Interviewer: The target is a DUF2203 family protein from Chloroflexota, and the binder is a nanobody.

The target sequence is: MASEAKTMAVPRADVLRRLDRLIAEMSAVREELSRLEVARPPSAQVVEWAQKVNAAINDQTLSPEERMEVINSVPAPLRHAVAAECYRTNENVTFGWAATIAGVLSFEVPDLLRAHGVEPEFA

The starting nanobody is: EVQLQASGGGFVQPGGSLRLSCAASGSTFDINIIGWFRQAPGKEREFVSAINIYGGGTSYYADSVKGRFTISRDNSKNTVYLQMNSLRAEDTATYYCAPEDAPYRRNRYDYWGQGTQVTVSS

The predicted pose of the binder on its target:
């Protein structure tokens, strides 16, 4: 069997099919982006992490280091969503706490919250 | 209530180095991130750098200072440092340390204080 998959000339029709697939992939990404712009309920996983983080923030018996260990345990892809959910459900979560949970700066927090359907409250 | 005092400014030649200190006193319960800001005459105060003072100590930098400035902390002294290397004339400003979210706080406490002057000139 030859190593034909990558070394052969690519017919025009194959290139056109590849182009069609790329266009389809771009359309799928655009649709996914549209769904993210619509306010959606947080996933069960986000809710569960938000409950753990909120409990750590509200627990006055934890050291600051123990609290940060819980926050830093949040999976990286979820940190923004968890920060928004914590802000929404816990009055003790300020812009500073939301920034800490998400791993961003406070000026990024308003847009982060809006991206998750949460309206920022400026004090 | 927390009090943050910036110090360590001075006069330095271009390419030189300087280390600023931010000493914290009072309660830090609701302060997780301490930031450095600067303001040149006639300009708005701008963000320079910040550090999370608990946990792993995540650090943040404005693009204009990345690679030249290093923020660090010494929790035994309740102090945050800003090591400024490869200084340029455009770094000339009064430097302030404050809670990173200070621009969004509405309380009457003045986190900014007098600051510390950094002057970079030949």
């Amino acid at each position: 069997m030859a190593s034909e998959a990558k070394t052969m000339a690519v017919p025009r029709a194959d290139v056109l099919r590849r182009l069609d697939r790329l266009i389809a992939e771009m359309s799928a990404v655009r649709e996914e982006l549209s769904r993210l712009e619509v306010a959606r309920p947080p996933s069960a996983q986000v809710v569960e992490w938000a409950q753990k983080v909120n409990a750590a923030i509200n627990d006055q018996t934890l050291s600051p280091e123990e609290r940060m260990e819980v926050i830093n345990s949040v999976p990286a892809p979820l940190r923004h969503a968890v920060a928004a959910e914590c802000y929404r459900t816990n009055e003790n979560v300020t812009f500073g706490w939301a920034a800490t949970i998400a791993g961003v700066l406070s000026f990024e927090v308003p847009d982060l919250l809006r991206a998750h359907g949460v309206e920022p409250e400026f004090a | 209530e927390v009090q943050l005092q910036a110090s360590g400014g001075g006069f330095v030649q271009p390419g030189g180095s300087l280390r600023l200190s931010c000493a914290a006193s009072g309660s830090t319960f609701d302060i997780n991130i301490i930031g450095w800001f600067r303001q040149a005459p006639g300009k708005e105060r701008e963000f320079v750098s910040a550090i999370n003072i608990y946990g792993g100590g995540t650090s943040y930098y404005a693009d204009s200072v990345k690679g030249r400035f290093t923020i660090s902390r010494d929790n035994s002294k309740n102090t945050v440092y800003l090591q400024m290397n490869s200084l340029r004339a455009e770094d000339t400003a009064t430097y302030y340390c404050a809670p990173e979210d200070a621009p969004y706080r509405r309380n009457r406490y003045d986190y900014w204080g007098q600051g510390t002057q950094v002057t970079v000139s030949s």

What is the site like?

Designer: It spans helices and loops, including the target's Pro64, Phe95 to Phe107, and the chain's end. The nanobody starts with CDR1 against target Trp97, CDR2 against Pro64, its framework around Leu105, and CDR3 around Ser106. Numbering is sequential along each chain and follows no antibody scheme. None of these nanobodies has been made or assayed, so structures and outcomes alike are predictions.

Interviewer: Each candidate is compared with the baseline, the best design so far. What happens with D101R, in CDR3?

Designer: Binder Asp101 rests against target Gly96. Arginine is predicted to be strongly deleterious, and no reliable pose emerges. A longer side chain of opposite charge may fit poorly so close to the target's backbone.

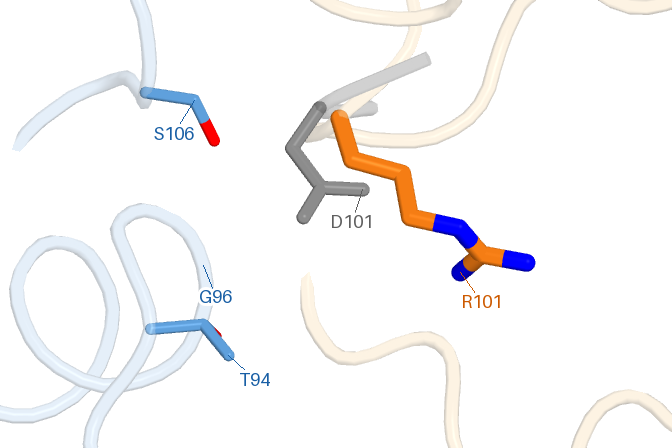
D101R near target Thr94, Gly96 and Ser106, with the old side chain gray, the new one orange and target residues blue. Dashes in these pictures mark polar contacts in a single prediction; the discussion ignores those that don't recur across predictions.

Interviewer: What about N52G, in CDR2?

Designer: Binder Asn52 only grazes target Met68 and Thr100. The modelled interaction gets stronger, so N52G joins the baseline. Glycine makes no lasting contact, so contacts don't explain the gain. Perhaps the loop settles more easily without a polar side chain that has no good partner.

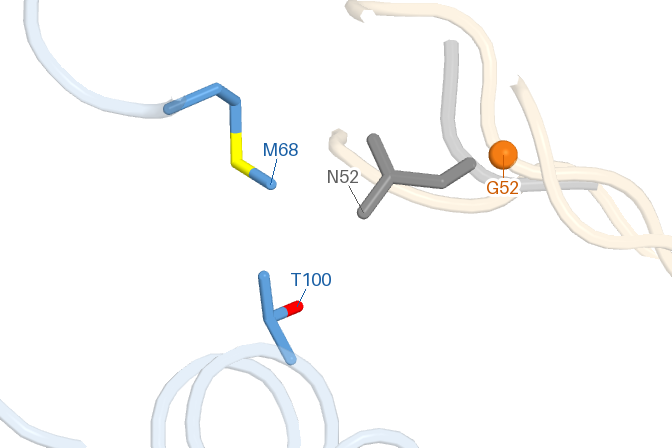
N52G beside target Met68 and Thr100.

Interviewer: And Y104R, in CDR3?

Designer: Binder Tyr104 lies against target Phe95, Ser106, Phe107 and Phe122. The mutation is predicted to be very damaging. Arginine hydrogen-bonds to Ser106 but loses Phe122, and binder Asp101 leaves target Gly96. Three phenylalanines probably suit an aromatic ring better than a charged group.

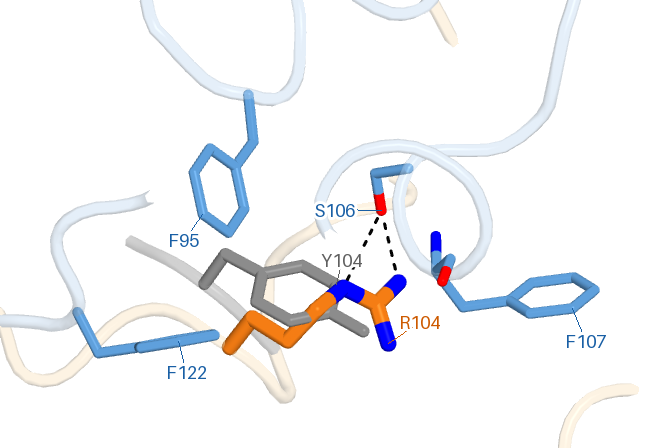
Y104R among target Phe95, Ser106, Phe107 and Phe122.

Interviewer: How do F29Q and I33Y in CDR1 fare with A50F in CDR2?

Designer: Binder Phe29 contacts target Gln60, while Ile33 and Ala50 lightly touch target Thr100 and Leu105, respectively. The modelled interaction gets much weaker, with no dependable pose. The two new rings may crowd the interface, but no single mutation can be blamed.

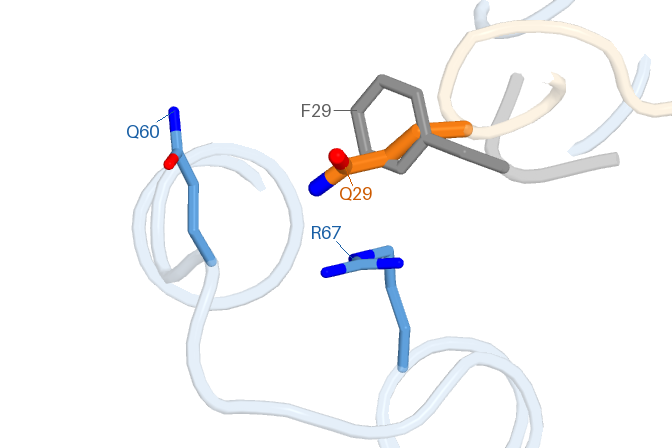
F29Q near target Gln60 and Arg67.

Interviewer: What does Y54F do?

Designer: Binder Tyr54, in CDR2, sits on target Pro64 and Met68. Removing its hydroxyl is predicted to be deleterious. Phenylalanine keeps only Pro64, and binder Asn32 loses a hydrogen bond to target Thr100. The polar tip may help position the ring.

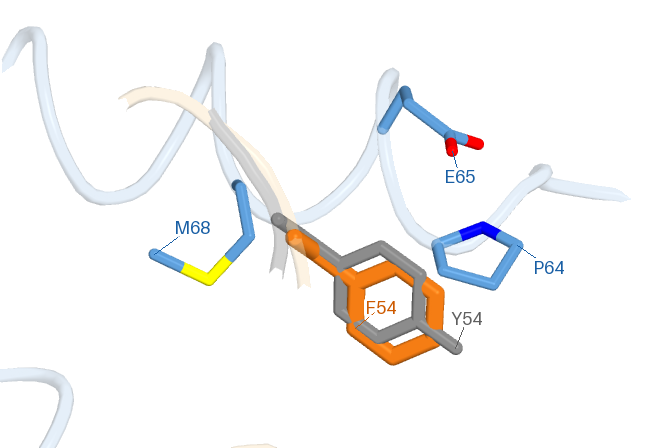
Y54F beside target Pro64, Glu65 and Met68.

Interviewer: What about E100L with Y104M?

Designer: Binder Glu100, in CDR3, contacts target Leu105 and hydrogen-bonds to both the backbone and side chain of target Ser106. Binder Tyr104 occupies the phenylalanine cluster. The pair is predicted to be highly damaging, and its placement is uncertain. Leucine's side chain cannot make those bonds and methionine has no ring, so either loss could matter.

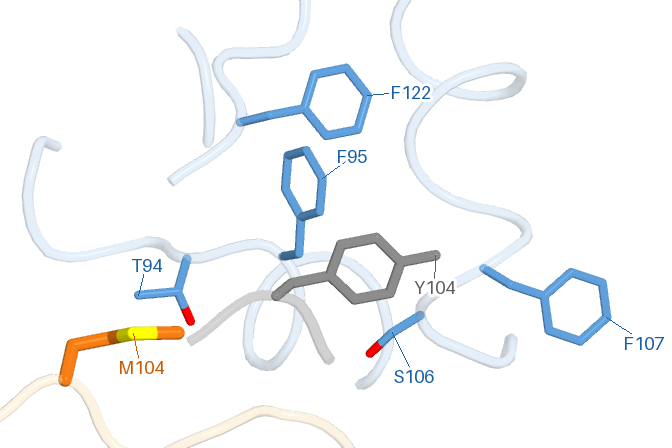
Y104M laid onto the earlier design's pose, near target Phe95, Phe107 and Phe122.

Interviewer: And Y54N, D101M and Y104H together?

Designer: The original residues cover three parts of the target: Pro64 with Met68, then Gly96, then the phenylalanine cluster. This candidate is predicted to be strongly deleterious. Without a trustworthy pose, I can only suggest that shrinking both tyrosines costs packing, or that the aspartate is missed.

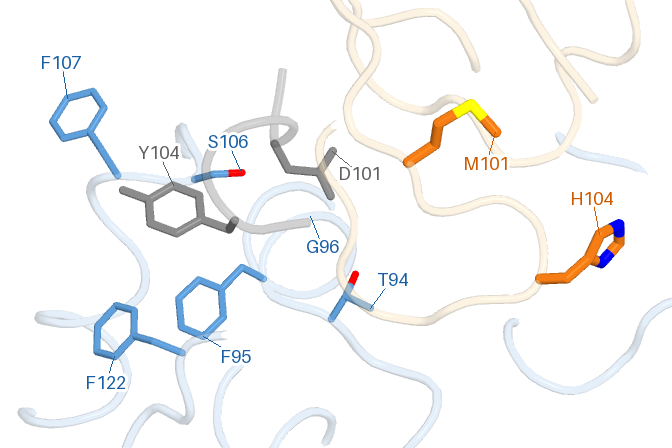
Y104H and D101M laid onto the earlier design's pose, near target Phe95, Gly96 and Phe107.

Interviewer: What happens with D101N alone?

Designer: It swaps the carboxylate beside target Gly96 for an amide of nearly the same size. The modelled interaction gets far weaker, and the nanobody has no clear placement. Bulk alone therefore seems insufficient to explain the arginine result. Aspartate's charge or hydrogen-bonding pattern may support the loop, though its contact doesn't show how.

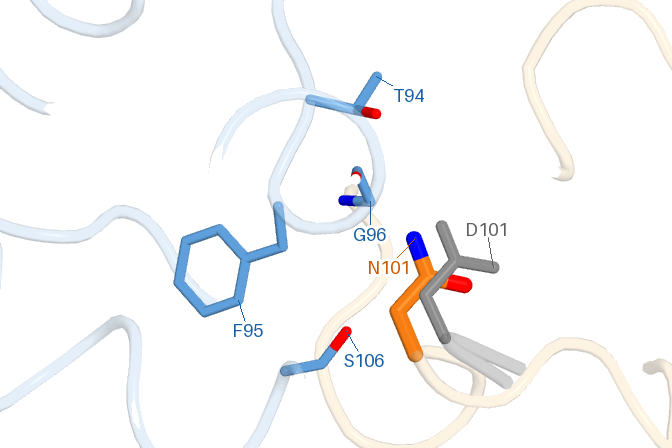
D101N near target Thr94, Phe95, Gly96 and Ser106.

Interviewer: How about Y54N, Y104R and R106N?

Designer: Binder Tyr54 meets target Pro64 and Met68, binder Tyr104 meets the cluster, and binder Arg106 just brushes target Ala123. The combination is predicted to be severely damaging and gives no convincing pose. Y104R has a large predicted cost alone and may be enough to account for this.

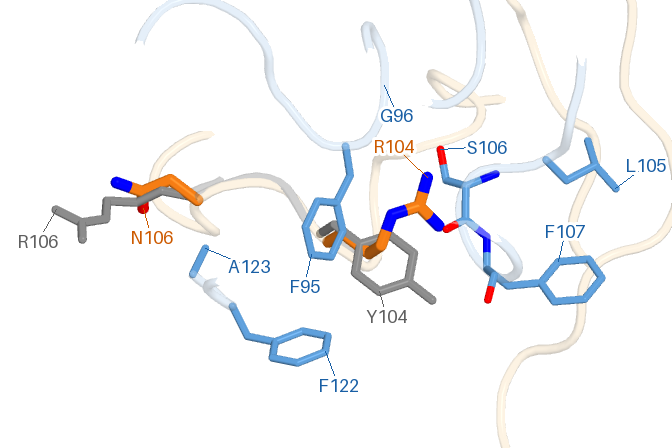
Y104R and R106N laid onto the earlier design's pose, near target Phe95, Phe107, Phe122 and Ala123.

Interviewer: What about F29N with N32Y, both in CDR1?

Designer: Binder Phe29 touches target Gln60, while binder Asn32 contacts target Trp97 and hydrogen-bonds to Thr100. The pair is predicted to be beneficial, and both enter the baseline. The new Tyr32 spans target Pro64, Met68 and Trp97 and hydrogen-bonds to Arg67. Binder Asn29 grazes target Pro64, and framework Tyr60 gains contact with target Gly103. Tyrosine plausibly suits this hydrophobic patch with its polar rim, although this candidate doesn't separate the two mutations.

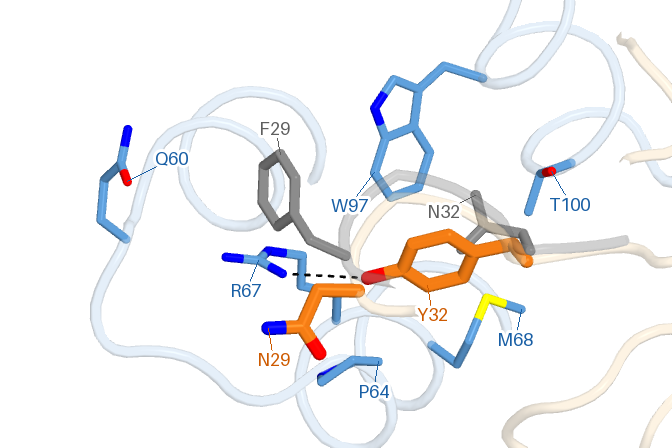
N32Y and F29N near target Gln60, Pro64, Arg67, Met68 and Trp97.

Interviewer: And E100S, D101Y and R108K, all in CDR3?

Designer: Binder Glu100 bonds to target Ser106, Asp101 rests on target Gly96, and Arg108 skims target Ala123. Here the modelled interaction gets much weaker, and the pose shifts. The new serine bonds to target Thr100 and, through its backbone, to Ser106. The tyrosine stays on Gly96, and the lysine finds no steady partner. Binder Ile33 and Phe37 gain contacts, but Tyr32 loses its bond to target Arg67, and Tyr60 leaves target Val104 and Leu105. The new contacts apparently cannot replace the old.

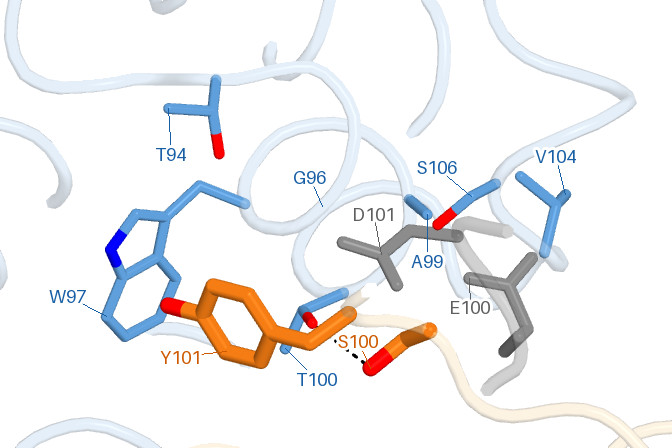
E100S and D101Y near target Gly96, Thr100 and Ser106, with the old binder laid onto the new pose.

Interviewer: What comes of N29V, Y32R and G56D?

Designer: Binder Asn29 and Gly56 lightly touch target Pro64 and Asn72, respectively, while Tyr32 covers the patch around target Met68. The set is predicted to be strongly deleterious. Valine and aspartate make no stable contacts, arginine retains only target Trp97, and binder Tyr60 loses its packing against target Gly103. Losing the ring and bringing a positive charge near target Arg67 could both contribute.

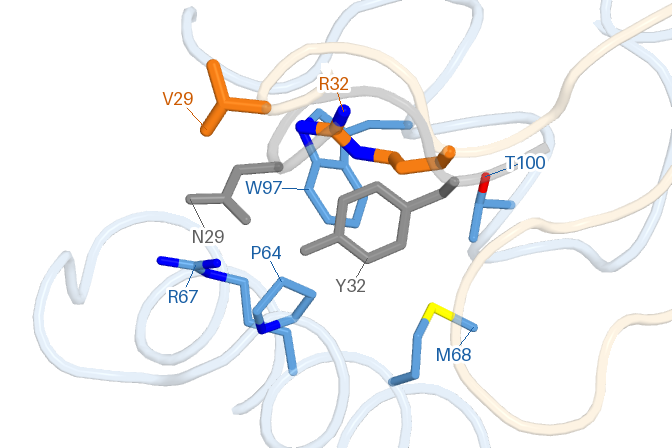
Y32R and N29V near target Pro64, Arg67, Met68 and Trp97.

Interviewer: How about I33T, Y104W and R105Y?

Designer: Binder Ile33 grazes target Thr100, binder Tyr104 sits in the cluster, and binder Arg105 has no steady partner. These mutations are predicted to be advantageous, and all three join the baseline. Thr33 still only grazes the target. Trp104 keeps the tyrosine's contacts, reaches target Pro110 and hydrogen-bonds to Ser106. Tyr105 lies against target Thr94, Phe95 and Ala123, bonding to the Phe95 backbone, and framework Phe47 gains target Phe107. Broader aromatic coverage is a likely reason, though the credit belongs to the set.

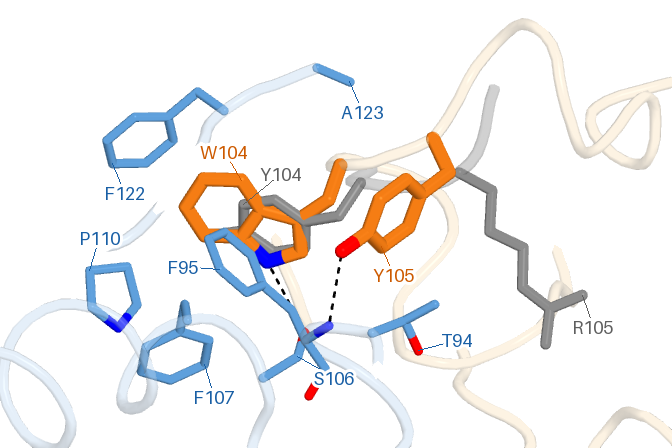
Y104W and R105Y among target Thr94, Phe95, Phe107, Pro110 and Phe122.

Interviewer: What does the reversion Y32N do?

Designer: Binder Tyr32 contacts target Pro64, Met68 and Trp97 and bonds to Arg67. With asparagine back, the modelled interaction gets weaker. It touches only target Trp97 and Thr100, and binder Tyr60 loses a hydrogen bond to the backbone of target Gly103. This isolates a contribution from the tyrosine, probably through its reach.

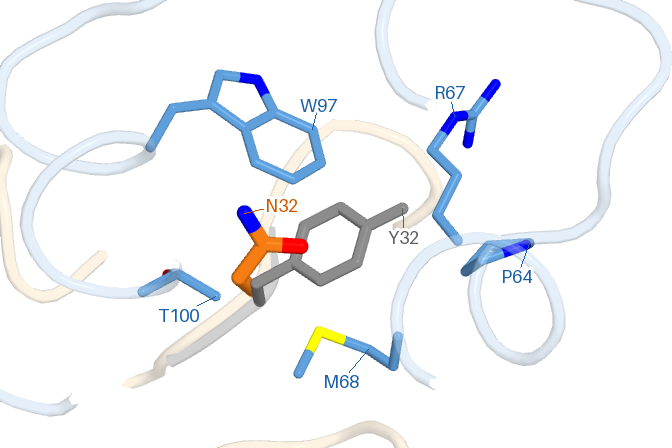
Y32N near target Pro64, Arg67, Met68, Trp97 and Thr100.

Interviewer: And Y54W with Y105I?

Designer: Binder Tyr54 now sits on target Pro64 and Glu65, and Tyr105 on target Thr94, Phe95 and Ala123. The pair is predicted to be about neutral, so the baseline stays. Tryptophan keeps the same partners, while isoleucine makes no lasting contact. Either the Tyr105 contacts are dispensable or the tryptophan offsets their loss; this candidate cannot say which.

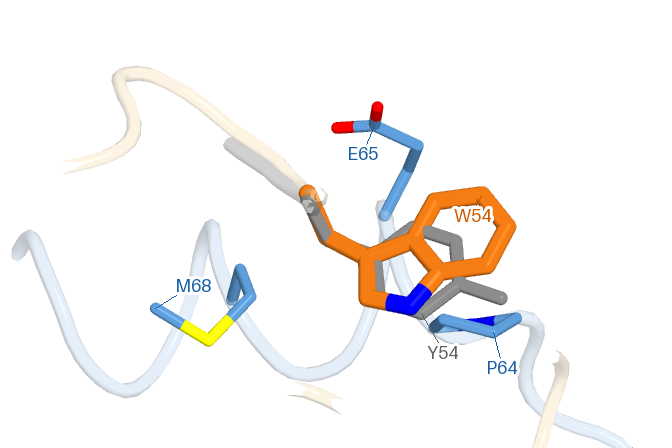
Y54W beside target Pro64, Glu65 and Met68.

Interviewer: What about D101G?

Designer: It removes the side chain resting on target Gly96, and is predicted to be very damaging. The new glycine only brushes target Ser106. Binder Phe47 loses target Phe107, and binder Trp104 loses its hydrogen bond to Ser106. These wider losses fit the idea that aspartate organizes CDR3.

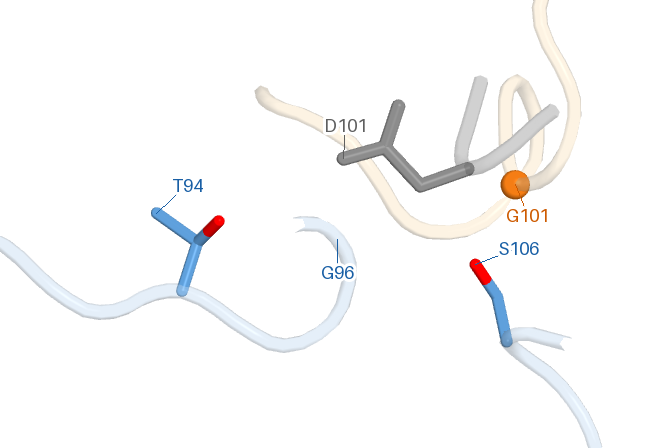
D101G near target Thr94, Gly96 and Ser106.

Interviewer: How does A50T fare?

Designer: Binder Ala50 makes glancing contact with target Leu105. The modelled interaction gets far weaker. Threonine touches Leu105 just as lightly, but framework Phe47 and Tyr60 lose packing against target Phe107 and Gly103, respectively. A branched side chain may nudge these neighbors out of place.

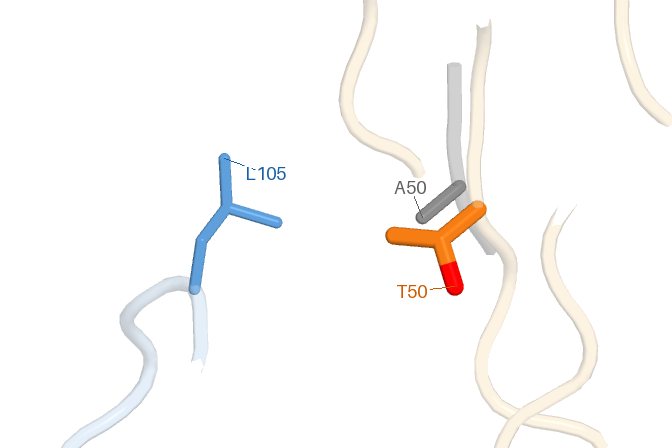
A50T beside target Leu105.

Interviewer: And Y32N together with W104Y?

Designer: Binder Tyr32 covers the patch around target Met68, and Trp104 fills the target's phenylalanine cluster. Reverting both is predicted to be strongly deleterious. Asparagine again touches only target Trp97 and Thr100, while tyrosine gives up target Pro110 and the bond to Ser106. The drop exceeds that of Y32N alone, suggesting that the tryptophan contributes in its own right.

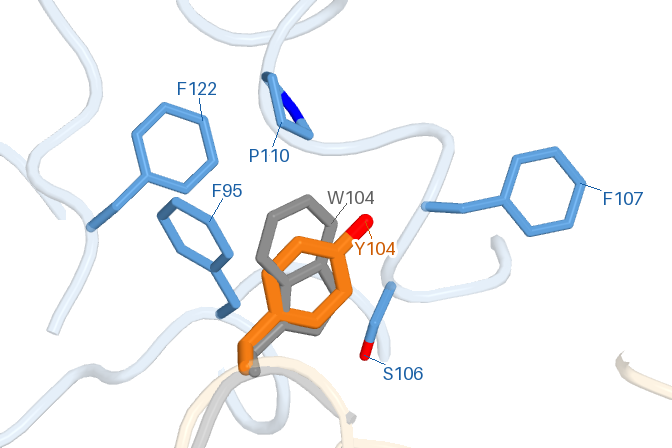
W104Y among target Phe95, Ser106, Phe107, Pro110 and Phe122.

Interviewer: Which design is best overall?

Designer: The one carrying F29N, N32Y, I33T, N52G, Y104W and R105Y. Its modelled interaction is much stronger than the starting nanobody's, and its interface is predicted with confidence.

Its sequence is: EVQLQASGGGFVQPGGSLRLSCAASGSTNDIYTIGWFRQAPGKEREFVSAIGIYGGGTSYYADSVKGRFTISRDNSKNTVYLQMNSLRAEDTATYYCAPEDAPWYRNRYDYWGQGTQVTVSS

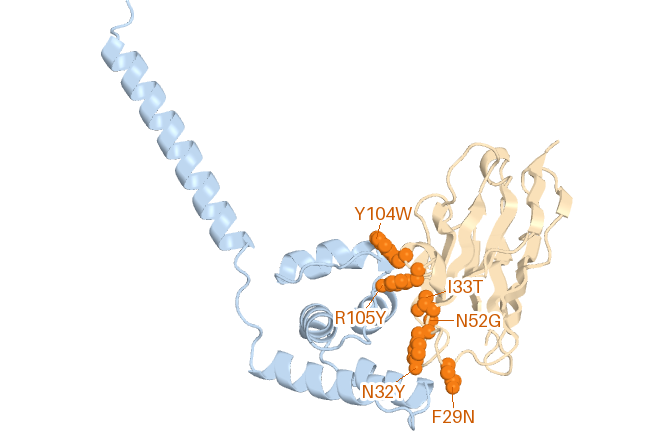
The whole final complex, with the target pale blue, the binder pale orange and side chains that differ from the start as orange spheres.

Interviewer: So what does this target want from a binder?

Designer: The predictions favor aromatic side chains with polar groups on two patches. Binder Tyr32 covers target Pro64, Met68 and Trp97 while bonding to Arg67, and binder Trp104 covers target Phe95, Phe107, Pro110 and Phe122 while bonding to Ser106. At binder position 54, tyrosine is preferred to phenylalanine, and tryptophan appears tolerated alongside Y105I. Binder Tyr105 adds contacts of uncertain value.

They also favor keeping binder Asp101, where larger, smaller and similarly sized replacements all fare much worse. Binder Glu100 looks worth keeping for its bonds to target Ser106, though it is never changed alone. Framework Phe47 and Tyr60 cover the stretch around target Leu105, and small residues are preferred in the binder nearby, with alanine at 50 and glycine at 52.

The predictions argue against arginine at binder position 104, and probably at 32, against added bulk at 50, and against any loss of the aspartate at 101.